# Editing a nanobody against an Ancylobacter carboxymuconolactone decarboxylase family protein

The starting design was a nanobody that sat against its target, a carboxymuconolactone decarboxylase family protein from Ancylobacter, mainly through CDR1 and CDR2. All structures and binding effects described here were computed, and none was measured.

Target sequence: MNAAPQTLTPDERQALSAIADVLIPRFAHMPSASDVELCGPPIDRALGARPDLLATARSLAKQARGSHAEDIVREIEVDDPKTLNAVLQLMAGAYFMLPEVRSILGYAGQERR

Starting design: DVQLVESGGGLVQPGGSLRLSCAYSGSIFVNKVIDWYRQAPGKERELVAGIEIHRVLGADSTNYADSVKGRFTISRDSAKNTVYLQMNSLKPEDTAVYYCNARPLRSGEGGGYWGQGTQVTVSS

This is the structural model for those sequences.
């Protein structure tokens, strides 16, 4: 039984998804965080590898409830850069390990060769 | 707090070139737009060129006003937190104070932080 990694709630995932779209918007050929459902199974895999970040993710989700995600990101950039860096590591890790994303990056590299 | 410092302005003859620099403190916006604006005496400030900088995605996007396309190039050096505006084939109508502006990606145009400006004068 894997009780510890359960447990972003649906509301926490919704709040983190809004944050994730600020950090990873749709751009050029790259999908946004919500295009790949980053705060579903991908973030669960990332938290499995980094269970020490679960409390940080939950705290950010709580902080973001009822607030505009852009404002929360700007606030933590100034007031709590350690939290921002931890969340960036978590979400970038979840994002760049996705086969869909890796395939896009592989095409760009192959075009140079 | 973000501070922006422009440099590289000066006096140049028509047809000449200048390279402006905008150095900004820190990397405090995750995804940002750095814009160059200019304002000639008696005229409204106008957007000249912009660069979107994406921290996680690691890609840039540039845009230009029609009046400078093909003559001006915006670029950056992420190692130095600096954006450049290479201005070639300068014309007297390019004479203005040039400002850089840094804002979060989804903010409105003209928000965020401004530098003090650097004078560019194109004259015989």

Numbering runs sequentially along each chain, without an antibody scheme. In CDR1, Phe29 and Val30 made backbone hydrogen bonds to target Glu77, Val30 lay against target Leu23 and Leu84, and Asn31 hydrogen-bonded to the target's main chain. In CDR2, Glu52, His54, Leu57 and Ala59, joined by framework Ser61, gathered around Phe27 in a target loop. Binder Arg55 and Val56 reached the target's helical Asn85, Leu88 and Ala92. This served as the first working design, and each new design was built on, and compared with, the best so far.

## 1. N31I and V56M

Binder Asn31 had bonded to the backbone of target Val22 and Leu23, while Val56 touched target Ile24 and Ala92. With N31I and V56M, the design scored far below the start and was dropped. It had no reliable pose. Isoleucine cannot make the amide's hydrogen bonds and methionine may have been too long, so either could have been responsible.

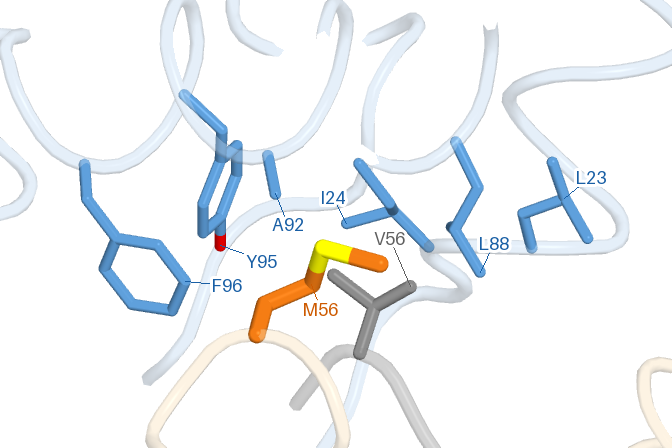
V56M near target Ile24, Leu88 and Ala92, with the old side chain gray, the new one orange and target residues blue. Each close-up shows one of several predicted models, with close polar atoms joined by dashes; a bond that most other predictions lack is treated as absent in the text.

## 2. I28R

I28R replaced a CDR1 isoleucine that only grazed target Glu77. The design was predicted to bind more weakly and was set aside. Arginine near glutamate might suggest a salt bridge, but no dependable placement emerged, and the original contact does little to explain the loss.

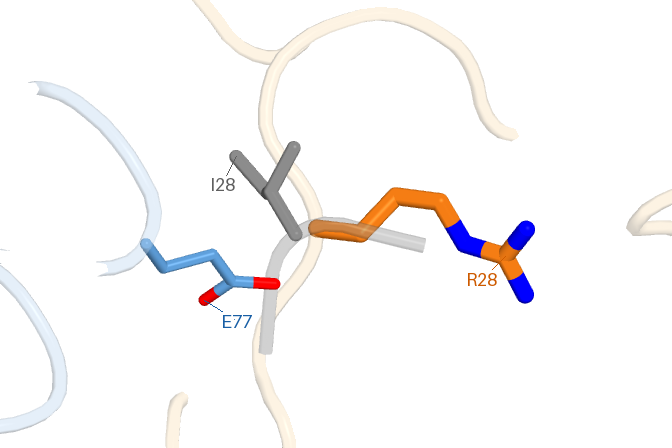
I28R beside target Glu77.

## 3. V30L

V30L lengthened the CDR1 side chain resting on target Leu23 and Leu84. It scored far below the working design, so valine stayed. The binder could not be placed with confidence, perhaps because this hydrophobic site had little room for another carbon.

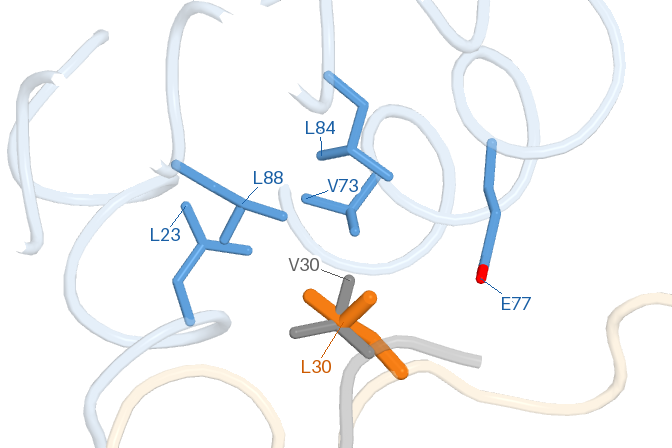
V30L among target Leu23, Val73, Glu77, Leu84 and Leu88.

## 4. F29K and R106Y

F29K changed a CDR1 residue whose backbone bonded to target Glu77, and R106Y a CDR3 residue that brushed target Pro25 and Glu70. The pair scored below the working design and was not kept. With the pose uncertain, the contacts offered no explanation, and neither edit could be singled out.

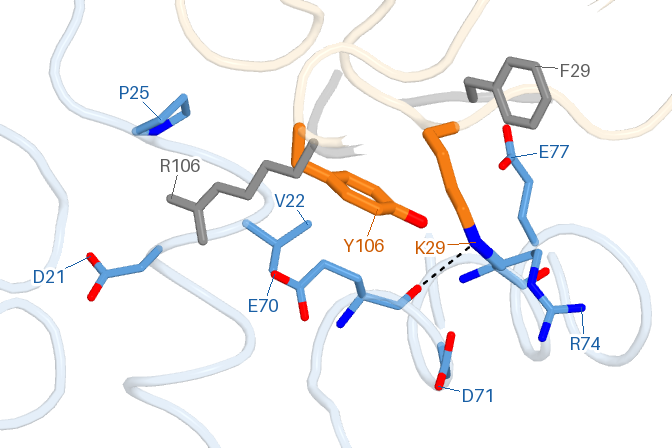
F29K and R106Y with target Val22, Pro25, Glu70, Arg74 and Glu77.

## 5. N31K and A59V

N31K removed the amide bonded to target Val22 and Leu23, while A59V enlarged a CDR2 contact with target Phe27. Predicted binding was far weaker, and both were discarded. No convincing pose formed. Lysine probably could not reproduce asparagine's short reach to the backbone, though valine may also have crowded the ring.

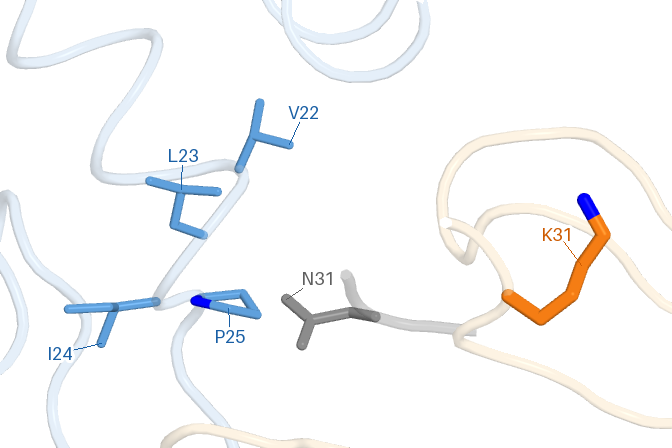
N31K, with the variant laid onto the earlier design's pose, near target Val22, Leu23, Ile24 and Pro25.

## 6. K32H and L57I

Lys32 in CDR1 had no lasting target contact, whereas Leu57 in CDR2 lay against target Ile24, Phe27, Met30 and Tyr95. Together, K32H and L57I scored above the working design and were carried forward.

His32 still made no steady contact, and Ile57 kept the loop contacts but lost target Tyr95. Binder Ala59 left target Phe27, while binder Phe29 settled against target Val22, Val73 and Arg74. The β-branched isoleucine may have let the binder seat differently, although this design alone could not separate the edits.

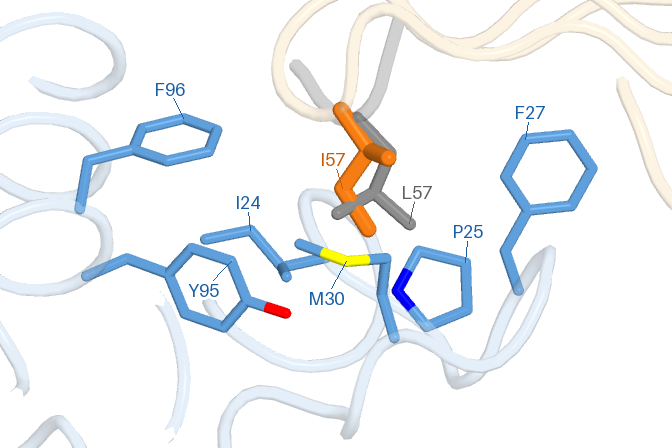
L57I beside target Ile24, Phe27, Met30 and Tyr95.

## 7. I28W and V30H

I28W and V30H put rings into CDR1, where Ile28 skimmed target Glu77 and Val30 now nestled among target Leu23, Val73 and Leu84. The design was predicted to bind far more weakly and was dropped. Its placement was unresolved. A larger, polar histidine would plausibly suit the valine's site poorly, but tryptophan may have contributed.

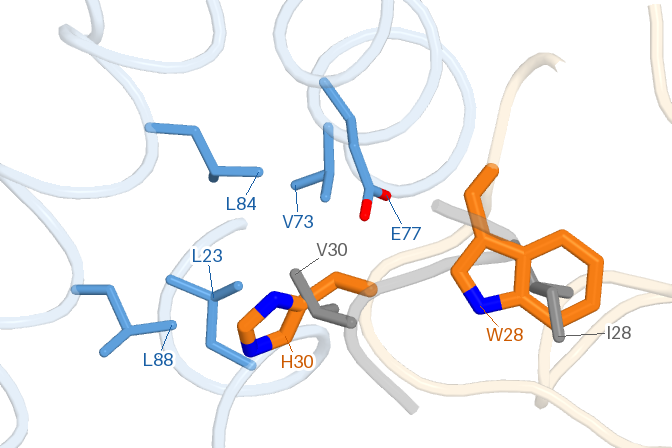
V30H and I28W with target Leu23, Val73, Glu77 and Leu84.

## 8. S27H and E52P

Binder Ser27 touched and hydrogen-bonded to target Glu77, and binder Glu52 leaned on target Phe27. Combining S27H with E52P scored far below the working design, which stood. There was no trustworthy pose. Histidine may not have fitted in serine's place, or proline may have distorted the start of CDR2.

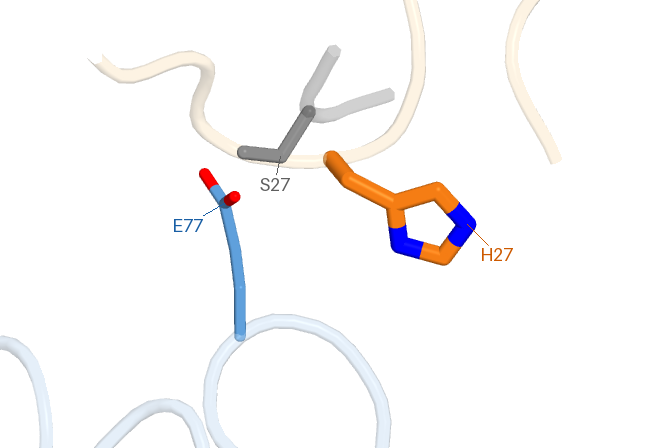
S27H near target Glu77, with the variant laid onto the earlier design's pose.

## 9. F29W and V56W

F29W enlarged the ring lying on target Val22, Val73 and Arg74, and V56W the side chain between target Ile24 and Ala92. Binding was predicted to be far weaker, and the pair was rejected. The binder found no clear seat. Valine to tryptophan was the greater jump in size, making crowding there plausible but unproven.

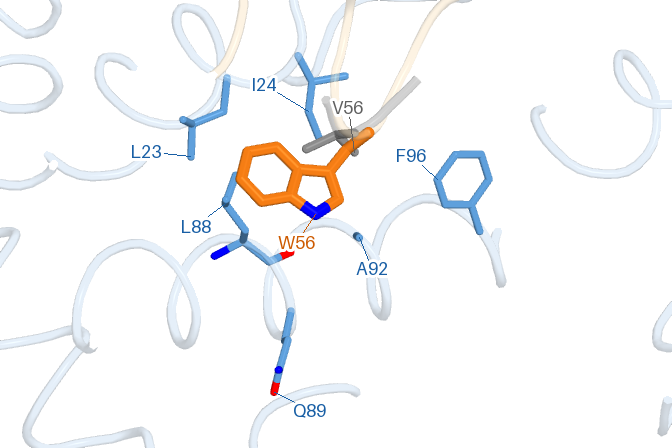
V56W, with the variant laid onto the earlier design's pose, among target Ile24, Leu88, Ala92 and Phe96.

## 10. N31F

N31F alone replaced the CDR1 amide that bonded to the backbone of target Val22 and Leu23. The design scored far below the working design, and asparagine stayed. No reliable pose remained. Phenylalanine adds bulk and cannot make those hydrogen bonds, which suggested that this stretch of main chain needed a small polar partner.

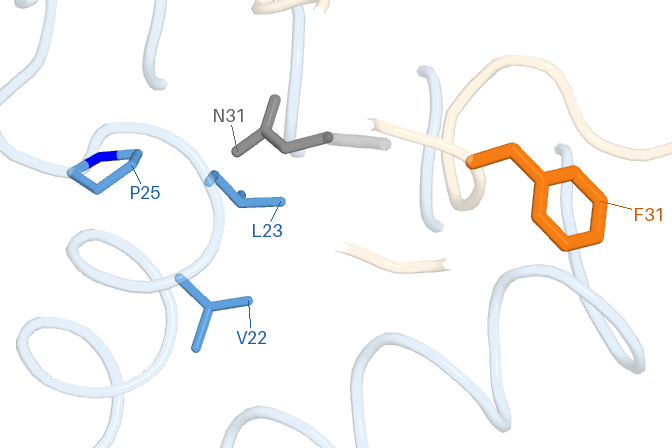
N31F near target Val22, Leu23 and Pro25, with the variant laid onto the earlier design's pose.

## 11. H54M

H54M swapped out the CDR2 ring resting on target Pro25 and Phe27. It was predicted to bind more weakly and was not kept. Methionine reached the same residues, though binder Ser27 stopped packing against target Glu77. A flat, rigid side chain probably matched the target's rings better than a flexible one.

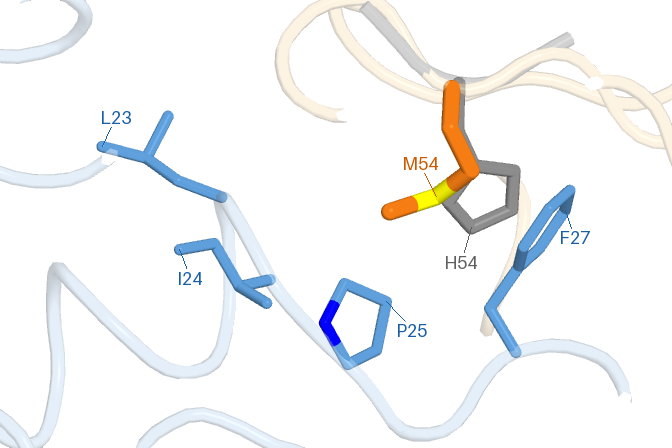
H54M against target Pro25 and Phe27.

## 12. L105P

Leu105 in CDR3 made only glancing contact with target Pro25 and Glu70. L105P scored above the working design and took its place. Proline held no steady contact itself, but CDR1 shifted: Ser27 traded target Glu77 for Val78, Val30 gained packing against target Glu77, and Phe29 lost target Val22. The benefit was presumably indirect, perhaps through a stiffer CDR3.

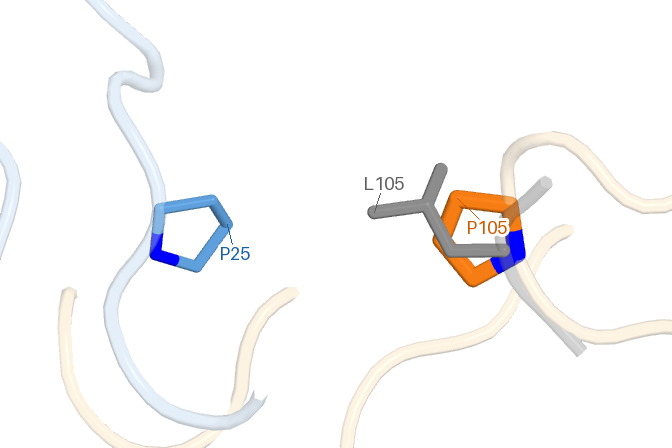
L105P near target Pro25.

## 13. N31I and G108S

N31I again removed the side chain bonded to target Val22 and Leu23, now alongside G108S at a CDR3 position without stable target contact. Predicted binding was far weaker, so neither was retained. The pose was indeterminate. Serine's effect was not isolated, but every replacement of Asn31 had fared similarly, pointing to the lost hydrogen bonds.

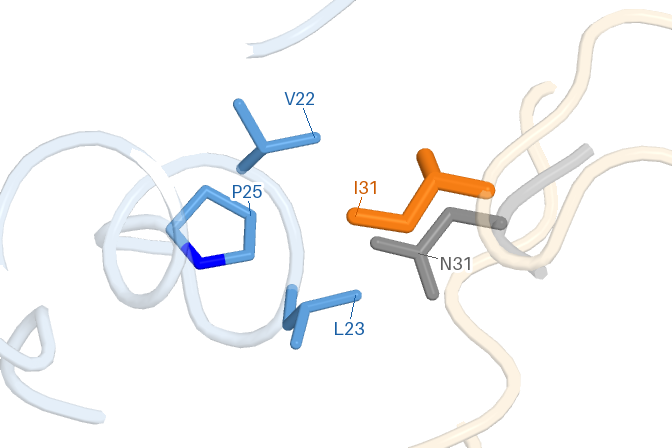
N31I beside target Val22, Leu23 and Pro25.

## 14. F29W and E109P

By now binder Phe29 only brushed target Arg74 and Glu77, and Glu109 in CDR3 had no persistent contact. With F29W and E109P, the design was predicted to bind more tightly and became the working design.

Trp29 lay against both target residues, Pro109 made no steady contact, and binder Arg106 gained a salt bridge to target Glu70. The broad indole may have covered the helical side chains better, while proline may have steadied CDR3, so the credit could not be divided. The result also cast more suspicion on V56W in design 9, although the background differed.

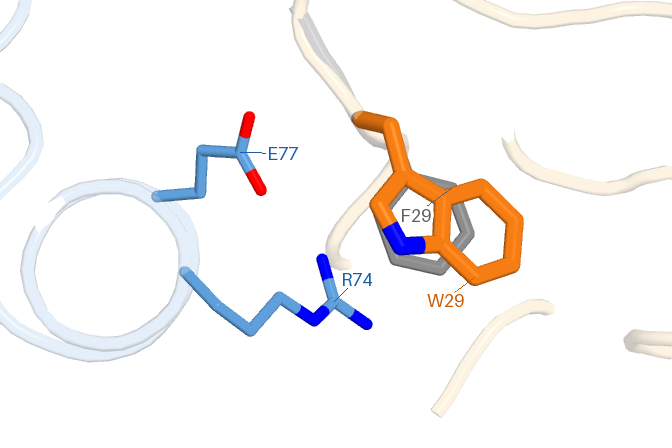
F29W against target Arg74 and Glu77.

## 15. V30I

Binder Val30 touched target Leu23, Glu77, Leu84 and Leu88, with a backbone hydrogen bond to Glu77. V30I scored below the working design and was dropped. Isoleucine touched only target Leu23 and Val73, and the hydrogen bond disappeared. Binder Arg55 gained a salt bridge to target Glu77, but Arg106 lost its own. As with leucine, an added carbon seemed enough to unsettle CDR1.

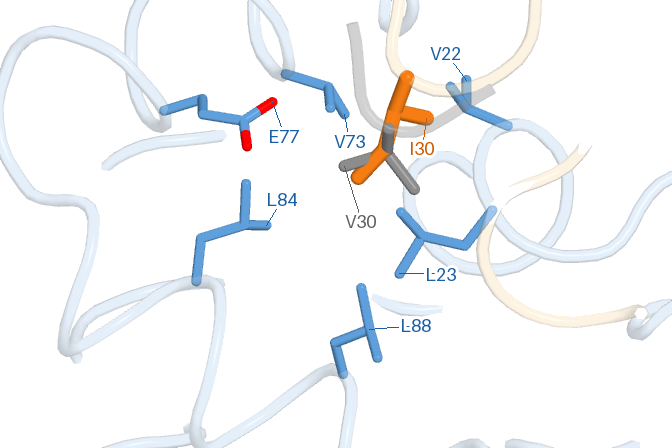
V30I among target Leu23, Val73, Glu77, Leu84 and Leu88.

## 16. I57L

I57L restored the original residue where isoleucine touched target Ile24, Phe27 and Met30. The reversion scored far below the working design, so Ile57 remained. Leucine regained target Tyr95, and contacts appeared elsewhere, but in CDR1 Ser27 lost target Val78, Trp29 lost target Glu77, and Val30 lost its backbone bond. This isolated isoleucine's value in this background and suggested that its shape helped both loops seat together.

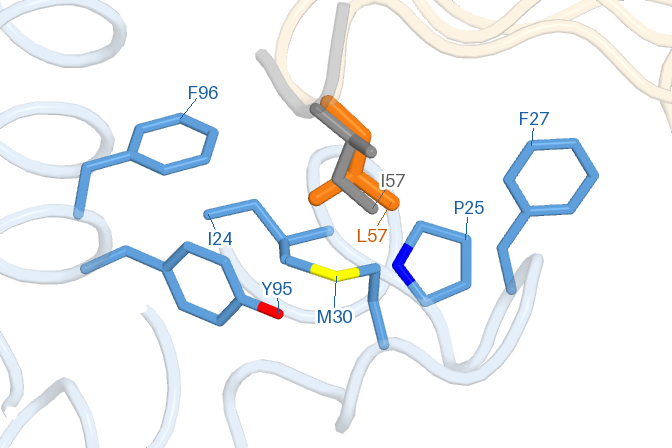
I57L beside target Ile24, Phe27, Met30 and Tyr95.

## 17. S27E and H54S

Binder Ser27 made a backbone hydrogen bond to target Arg74 and touched target Val78, while His54 covered target Pro25 and Phe27. S27E with H54S was predicted to bind far more weakly and was discarded. The binder adopted a different pose in which neither new residue held a contact. Losing the ring, placing a negative charge near target Glu77, or both could have caused this.

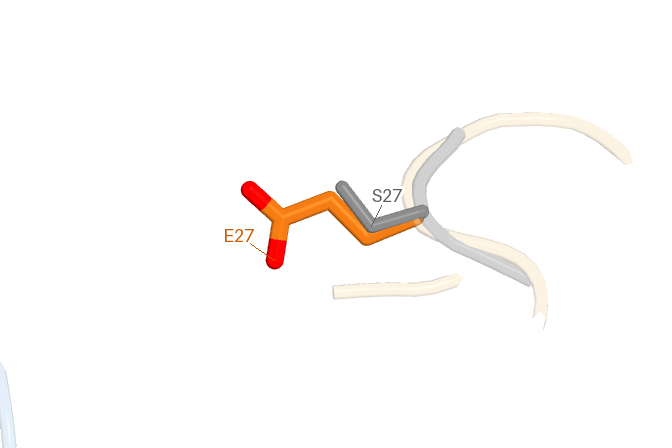
S27E, with the old binder laid onto the new pose and no target residue close enough to draw.

## 18. V56L

V56L extended the CDR2 side chain lodged against target Ile24 and Ala92. It scored far below the working design, and valine was kept. Leucine added target Leu88, but binder Arg55 lost that same residue and Ile57 lost target Ile24. The larger side chain apparently displaced its neighbours, consistent with the designs carrying methionine or tryptophan here.

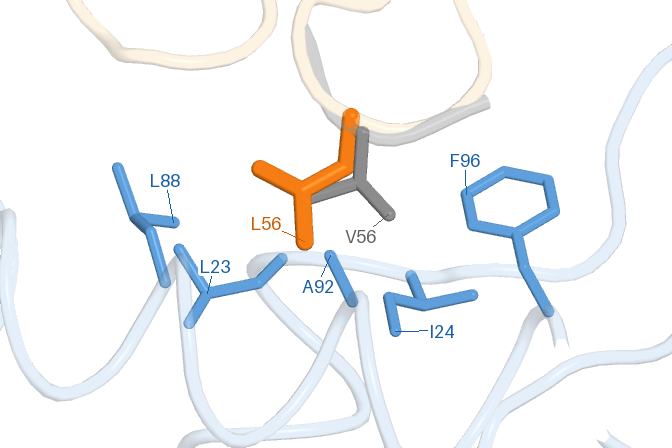
V56L among target Ile24, Leu88 and Ala92.

## The final design and what the target wants

Design 14 was the best overall. It carried F29W, K32H, L57I, L105P and E109P, scored far above the start, and had a confidently predicted interface.

Final design: DVQLVESGGGLVQPGGSLRLSCAYSGSIWVNHVIDWYRQAPGKERELVAGIEIHRVIGADSTNYADSVKGRFTISRDSAKNTVYLQMNSLKPEDTAVYYCNARPPRSGPGGGYWGQGTQVTVSS

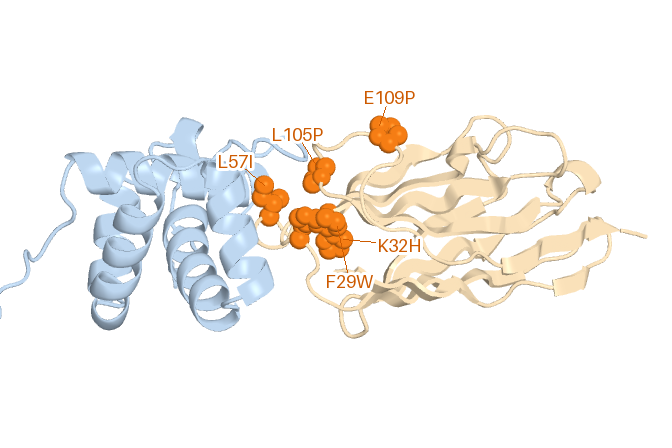
The whole final complex, with the target pale blue, the binder pale orange and side chains that differ from the start as orange spheres.

The predictions favored compact side chains at the binder's centre: Asn31 to hydrogen-bond with the backbone of target Val22 and Leu23, Val30 among the target's leucines, and Val56 against target Ile24 and Ala92. Around target Phe27, they favored the His54 ring and β-branched Ile57, accompanied by Glu52 and Ser61. Along the target's helices, binder Ser27 and a broad aromatic Trp29 met the Arg74 to Val78 stretch, with Arg55 bonding to target Asn85 and Arg106 pairing with target Glu70. Proline was favored in CDR3 at 105, and at 109 in company with Trp29.

The predictions argued against replacing binder Asn31, enlarging Val30 or Val56, or giving up the ring at 54. An added contact, as leucine made at 56 or 57, was no advantage when neighbouring contacts or the seating of CDR1 were lost with it.